Editing a minibinder against an Agaribacter protein

Our target is a DUF3016 domain-containing protein from Agaribacter.

Here is its sequence: MNKRKLTCAVMFTAMFTSSVVLADEEENYVSEIDNGKVSIEWVKPKEFHDVIPSGHISPRPKYRKFVFNRLHKHFEKLSEKLPEGYALELLVTDLDMAGDTRRNFNNVRVLQRIDIPRMEFSYQLKDANGSIVSNNQVKIKDMNFLDGLSTIQRHRALFYEREMISEWFEKEFKQVINS

And here is the starting minibinder, 72 residues long: MTAEEQVERLKRYIAGAKEDLERNATTEKALFYHQGVLNVIVFSGGDEVSPEEMELYEEFEDYAMRKLEELQ

Backbone model:
């Protein structure tokens, strides 16, 4: 019996437990970094394919916020390469983290060859005057993430996701960064 | 548990973990063990990971990476 955040602000001719209101099972998440160049909205994050903590009982909303805030911080780090006054706006619609959640005592995901990280989003890049310099719909995946398995850095949380984002960012904004 | 208590718990654990790793032979297993306990601490309290918790988490990751590089 689902009840919503509203007791379903509903108009009923009969009393019952169902909702008339369109239930939004999860609101979008807006990550925030003070004085940053990047703004990110994460659309319906419960519907993302894989943002699940490995092998422990952490509340999933807390883990998702951790992931989103850390990836946002990485976008901010990359955005330092952009010219002064530029701003990057993202609307993220899917995230599928690398690896498998079947095993891990320390929340490090166990990787298998077929567990390629993936991300889907749209973005707008604006210059210092607020004019759109670039925008696109993006579906990225790191087809080369197995080449990074030997690096010691792979043990950092979100290493593969951040490498995927870095590779995309540098390729996408090569002309802008080159200035 | 309050956000302040959560941060203090994390600081205390990190200090002990660093002491353990400096006094004993650092191994990949010991680093993974400490990372696992850190994850339990960070994700077991509160509704969000605070900015201070995230910074402490990242500082330990940086420390751990330096120790792992010394093993190579």
């Amino acid at each position: 019996m689902n009840k919503r955040k509203l007791t379903c602000a509903v108009m009923f001719t009969a009393m019952f437990t169902s909702s008339v209101v369109l239930a939004d099972e999860e609101e979008n998440y807006v990550s925030e970094i003070d004085n940053g160049k990047v703004s990110i909205e994460w659309v319906k994050p419960k519907e993302f394919h894989d943002v699940i903590p490995s092998g422990h009982i952490s509340p999933r909303p807390k883990y998702r916020k951790f992931v989103f805030n850390r990836l946002h911080k990485h976008f901010e780090k990359l955005s330092e390469k952009l010219p002064e006054g530029y701003a990057l706006e993202l609307l993220v619609t899917d995230l599928d983290m690398a690896g498998d959640t079947r095993r891990n005592f320390n929340n490090v995901r166990v990787l298998q060859r077929i567990d390629i990280p993936r991300m889907e989003f749209s973005y707008q890049l604006k210059d210092a005057n607020g004019s759109i310099v670039s925008n696109n719909q993006v579906k990225i995946k790191d087809m080369n993430f197995l080449d990074g398995l030997s690096t010691i850095q792979r043990h950092r949380a979100l290493f593969y996701e951040r490498e995927m984002i870095s590779e995309w960012f540098e390729k996408e904004f090569k002309q802008v960064i080159n200035s | 548990m309050t956000a302040e208590e959560q941060v203090e718990r994390l600081k205390r654990y990190i200090a002990g973990a660093k002491e353990d790793l400096e006094r004993n032979a650092t191994t990949e297993k010991a680093l993974f063990y400490h990372q696992g306990v850190l994850n339990v601490i960070v994700f077991s309290g509160g509704d969000e990971v605070s900015p201070e918790e995230m910074e402490l988490y990242e500082e330990f990751e940086d420390y751990a990476m330096r120790k792992l590089e010394e093993l190579q």

All the structures and outcomes here are computed rather than measured, so real binding may differ.

Design 1 makes two edits to the binder, Q35L and E58K. Q35, in helix 2, has no steady partner, while E58, in helix 3, forms a salt bridge with target K73. Basically, the pair pushes predicted binding sharply downward. No reliable bound structure emerges, and the start remains our running best. Putting a lysine opposite a lysine may cause repulsion, though this design cannot separate the two edits.

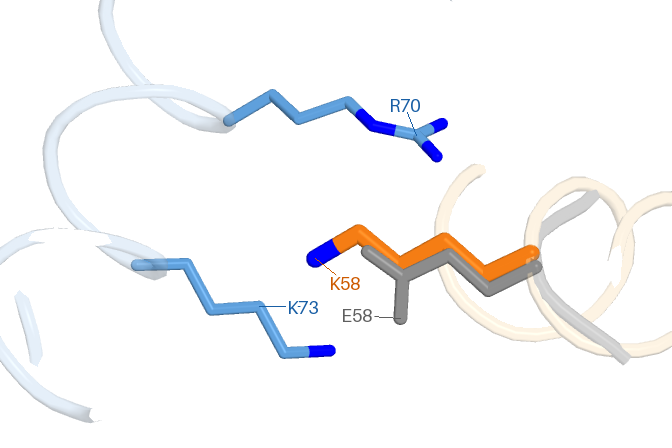
E58K overlaid on the earlier pose, with the old side chain gray, the new one orange, and target R70 and K73 blue. Throughout, dashed lines are the polar contacts of just the one model drawn; only those that persist from model to model count as bonds in the text.

Design 2 combines F32Y and F43N in helix 2. F32 rests against target H155, and F43 against target Y63 and F66. With these edits, we likely have a much poorer binder than the running best. Its placement is uncertain, but a small polar asparagine plausibly cannot replace a ring lying against two aromatic residues. F32Y may contribute too.

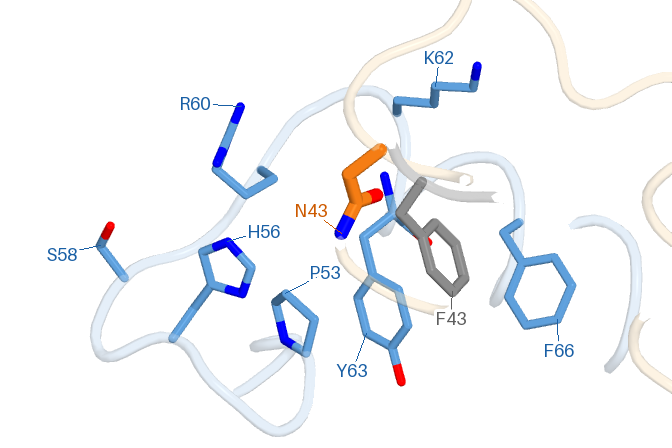
F43N, with target residues including Y63 and F66.

Design 3 brings E48L and E61V. E48, in the loop between helices 2 and 3, forms a salt bridge with target K65. E61, in helix 3, pairs with target R70, leans on R156 and hydrogen-bonds to the backbone of A157. Predicted affinity for this variant goes far down. We get no trustworthy pose, but neither hydrophobic replacement can form a salt bridge, which probably matters beside such basic partners.

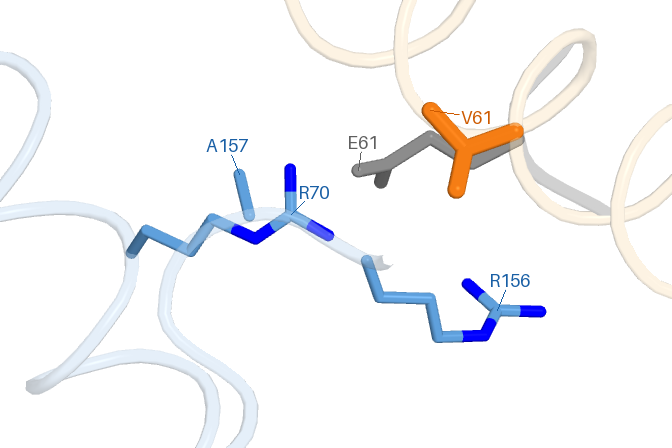
E61V overlaid on the earlier pose, with target R70, R156 and A157.

Design 4 tries F43Y and E48N, changing the ring that meets target Y63 and F66 and the acid that meets target K65. Modelled binding to the target under these edits is impaired. The new contacts cannot be read with confidence. The added hydroxyl may sit badly among the rings, the neutral amide may hold the lysine less well, or both.

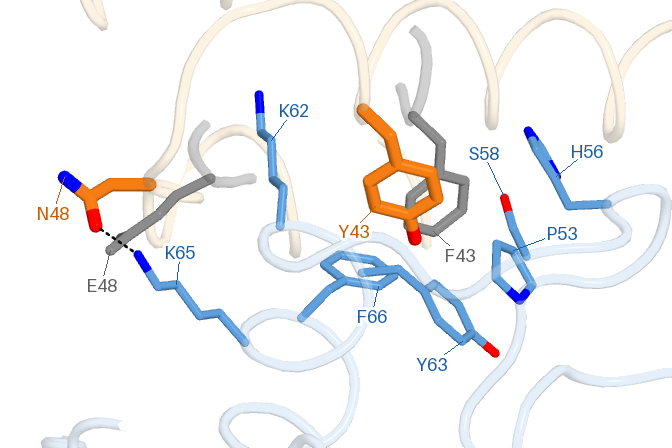
F43Y and E48N, with target residues including Y63, K65 and F66.

Design 5 is a single loop edit, G45K. This glycine makes a backbone hydrogen bond with target K62. The variant's predicted grip on the target loosens greatly, and it finds no clear docking position. Lysine still has a backbone to offer, so I suspect the trouble is its long, positive side chain beside the target's own lysine.

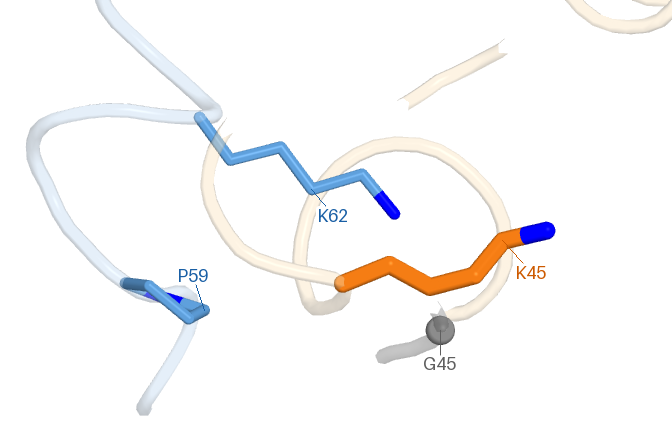
G45K overlaid on the earlier pose, with target P59 and K62.

Design 6 pairs F43N with E48S. Recall that F43 lies against target Y63 and F66, and E48 pairs with target K65. Basically, these edits push expected binding a long way downward. There is no dependable structure to inspect. Two small polar residues presumably give up both the aromatic packing and the charge pairing, and we cannot say which costs more.

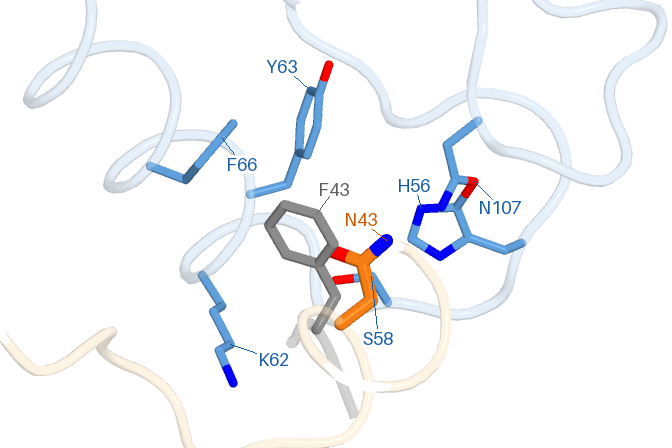
F43N overlaid on the earlier pose, with target residues including K62, Y63 and F66.

Design 7 introduces F32R and D47F. F32 touches target H155, while D47, in the loop, only grazes target K62 and K65. This is likely a poorer binder than the running best, and where it sits is unclear. Both edits make the binder more positive, which may be unwelcome at a site so rich in lysine and arginine.

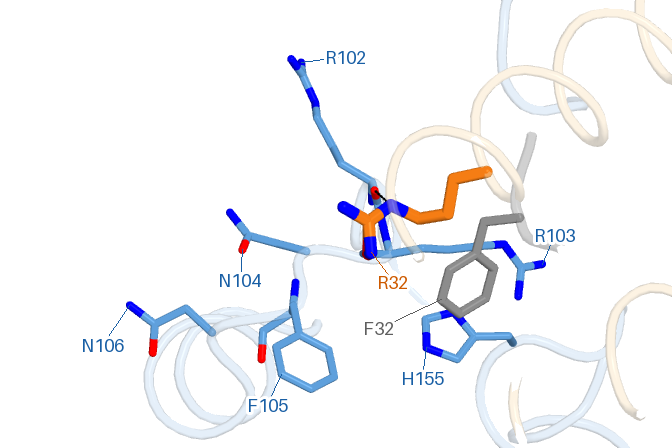
F32R, with target H155 and the stretch from R102 to N106.

Design 8 makes just F43E, placing an acid where the ring meets target Y63 and F66. Predicted affinity for the F43E variant goes down. We have no firm pose, but the loss belongs to this one position. Even with basic target residues nearby, this spot seems to prefer a nonpolar ring to a negative charge.

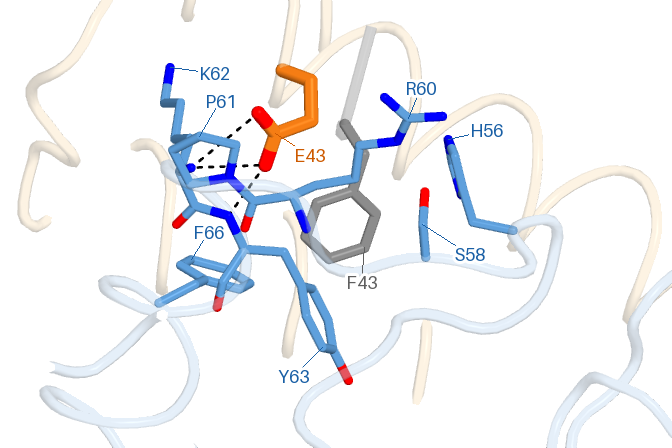
F43E, with target residues including R60, K62, Y63 and F66.

Design 9 takes E58K alone, reversing the charge that pairs with target K73. Computed binding under E58K is severely impaired. No convincing complex appears, so this edit is enough to cause a drop like that of design 1, without Q35L. The likely reason is repulsion from target K73 and nearby R70.

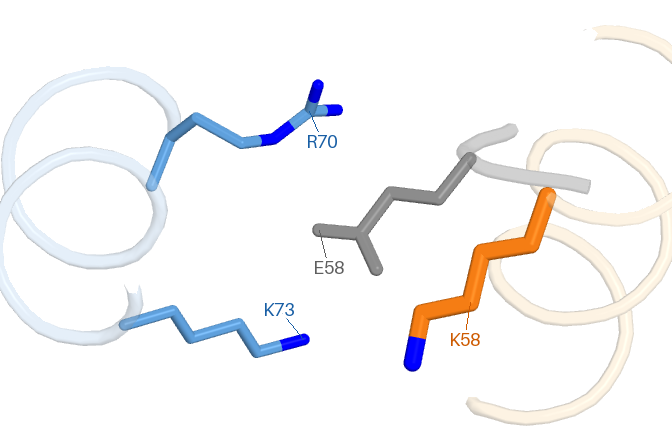
E58K, with target R70 and K73.

Design 10 has E48Y and E61A. The first glutamate pairs with target K65, and the second engages target R70, R156 and A157. The modelled grip of this variant loosens drastically, leaving its position unresolved. As in design 3, both acids are gone, and a similar result with different replacements suggests that the missing carboxylates are responsible. Our running best is still the start.

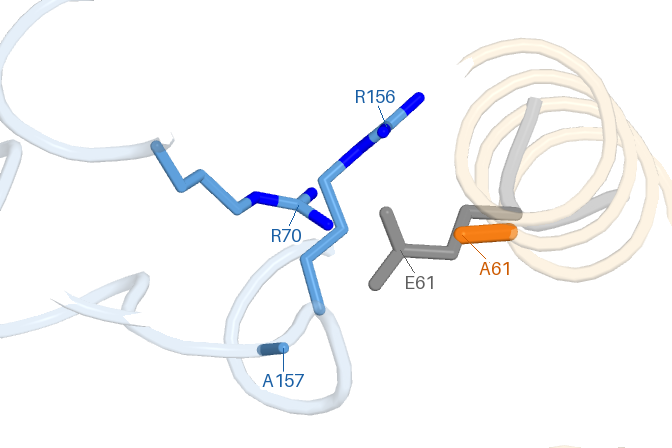
E61A overlaid on the earlier pose, with target R70, R156 and A157.

Design 11 combines G45D and Y57F. G45 has that backbone hydrogen bond with target K62, and Y57, in helix 3, lies against target F66. Basically, the pair pushes predicted binding upward, and we carry both edits forward in a new running best.

D45 keeps the backbone bond, and F57 touches target A157 as well as F66. The binder also shifts. Its E28 gains a salt bridge with target R154, its F32 meets that same arginine, and its N39 reaches target S54, while its E58 loses the bridge to target K73. Removing the hydroxyl may suit a nonpolar patch, and aspartate may suit the positive surroundings of position 45 as lysine did not. Neither edit can take the credit alone.

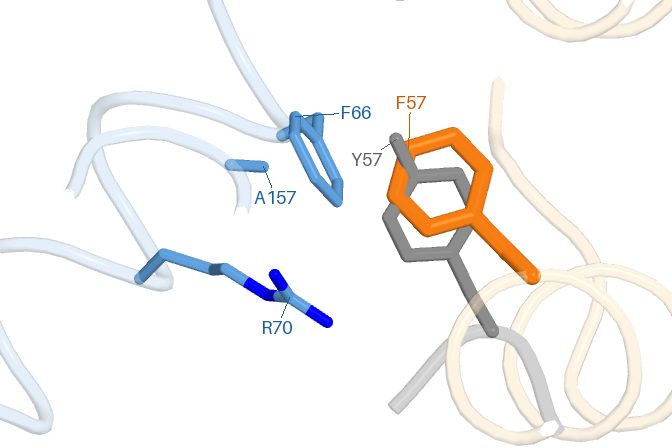
Y57F, with target F66, R70 and A157.

Design 12 adds F57K and Q72M to that running best. F57 sits against target F66 and A157, and Q72, at the binder's C-terminus, just brushes target I152. The result is likely a far poorer binder than the running best, with no well-defined pose. I suspect the charge placed on a nonpolar patch, although Q72M cannot be excluded.

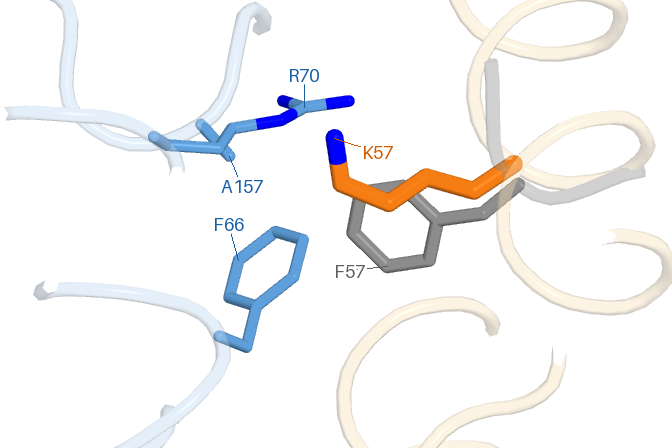
F57K overlaid on the earlier pose, with target F66, R70 and A157.

Design 13 makes Q6R and E48D. Q6, in helix 1, has only glancing contact with target K62, and E48 holds its salt bridge with target K65. Predicted affinity for this variant goes steeply down. Without a reliable structure, we have two possibilities: aspartate keeps the charge but may be too short, and the new arginine may repel target K62.

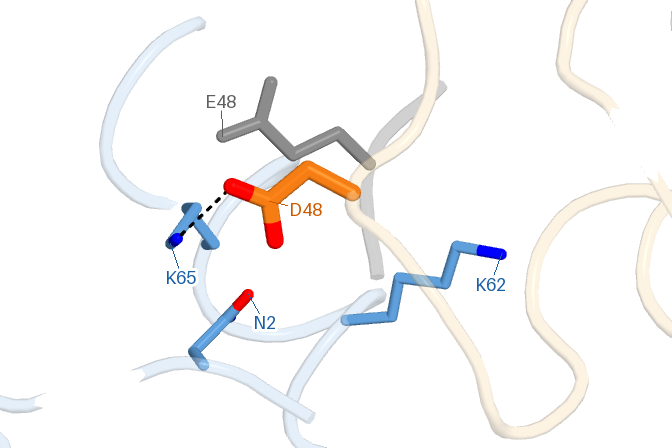
E48D, with target N2, K62 and K65.

Design 14 tries M1P and Q6N. M1, at the binder's N-terminus, has no lasting contact with the target, and Q6 skims target K62. Expected binding under these edits is improved, so both join the running best. P1 still has no steady partner, and N6 hardly reaches that lysine. Elsewhere, binder A64 gains contact with target H155, while binder S44 loses a hydrogen bond to target H56 and binder V49 parts from target F66. These contacts don't explain the gain.

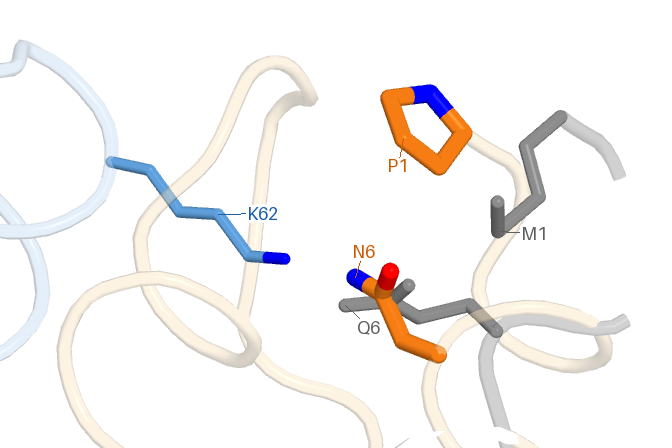
Q6N and M1P, with target K62.

Design 15 is F43Y by itself. In the running best, F43 nestles against target P53, Y63 and F66. The predicted grip of the F43Y variant loosens greatly. Yet the tyrosine keeps those partners and adds target K62, while binder F57 loses touch with target A157. Perhaps the hydroxyl is costly to bury, or disturbs the neighboring packing. Notice that gaining a partner need not mean a better fit.

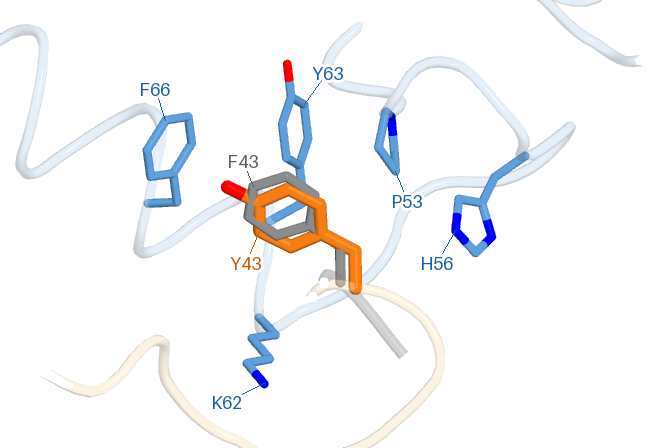
F43Y, with target P53, H56, K62, Y63 and F66.

Design 16 brings V49T and F57K. At this point V49, in the loop, rests on target K62, and F57 on target A157. Basically, the two push computed binding far downward.

T49 now only grazes its partner, and K57 has no steady contact. Binder F32 leaves target R154, and binder Q35 loses its packing and hydrogen bond with target H155. Binder E28 meets that histidine, and binder S44 and D47 gain backbone hydrogen bonds with target K62, apparently without compensating. Lost hydrophobic packing is a reasonable explanation and fits design 12, though neither design isolates F57K.

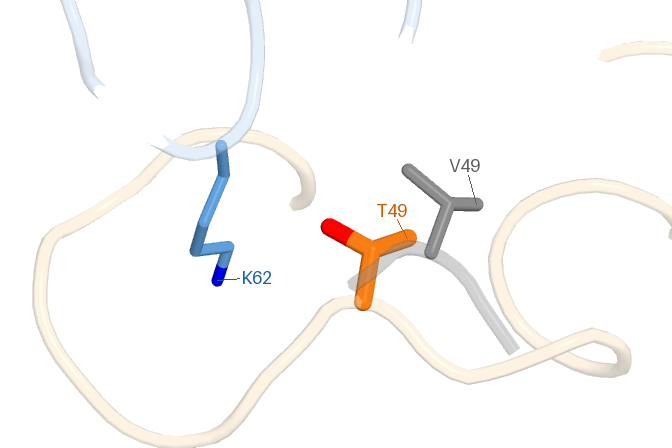
V49T, with target K62.

Design 17 makes one loop edit, G46L, at a glycine that scarcely contacts target K62. With G46L, we likely have a better binder than the running best, and we keep it. L46 forms a backbone hydrogen bond with that lysine, and the pose shifts. Binder H34 meets target R156, binder L38 meets target F66, and binder I41 gains a backbone hydrogen bond with target K62. Meanwhile, binder E28 and F32 release target R154, and F32 also leaves target H155. Since leucine is less flexible than glycine, it may favor a loop shape that fits around the lysine.

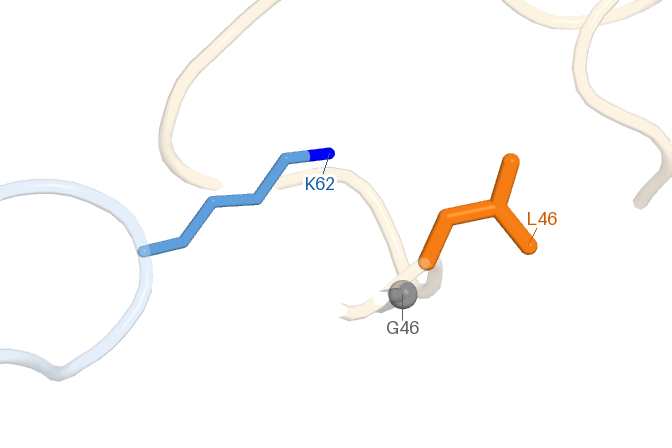
G46L, with the old binder overlaid on the new pose beside target K62.

That makes design 17 our overall best. It carries M1P, Q6N, G45D, G46L and Y57F, has a confidently modelled interface, and is predicted to bind far better than the start.

Here is its sequence: PTAEENVERLKRYIAGAKEDLERNATTEKALFYHQGVLNVIVFSDLDEVSPEEMELFEEFEDYAMRKLEELQ

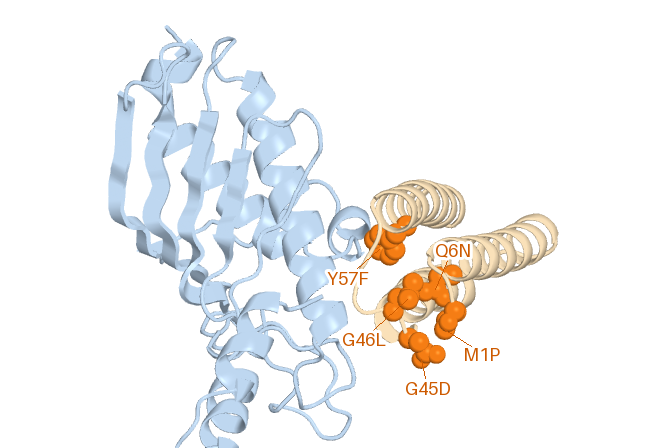
The whole final complex, with the target pale blue, the binder pale orange, and side chains that differ from the start as orange spheres.

So what does this target want? The predictions favor nonpolar packing around its Y63 and F66, supplied by binder L38, V42, V49, M54 and F57. They favor phenylalanine at binder position 43, which ends up against target H56 and R60. Binder L31, M65 and L68 cover a second patch at target I152 and H155, though no edit tests them.

Around that packing, the predictions favor acids facing the target's bases: binder E48 for target K65, E58 for target K73, E61 for target R70 and R156, and D62 for target R156. They also favor a binder loop, carrying D45 and L46, that holds target K62 through backbone hydrogen bonds.

The clearest things to avoid, each predicted to weaken binding on its own, are lysine at binder position 45 or 58 and tyrosine or glutamate at 43. With less certainty, because those edits come in pairs, the predictions also discourage lysine at 57 and replacing the glutamates at 48 and 61.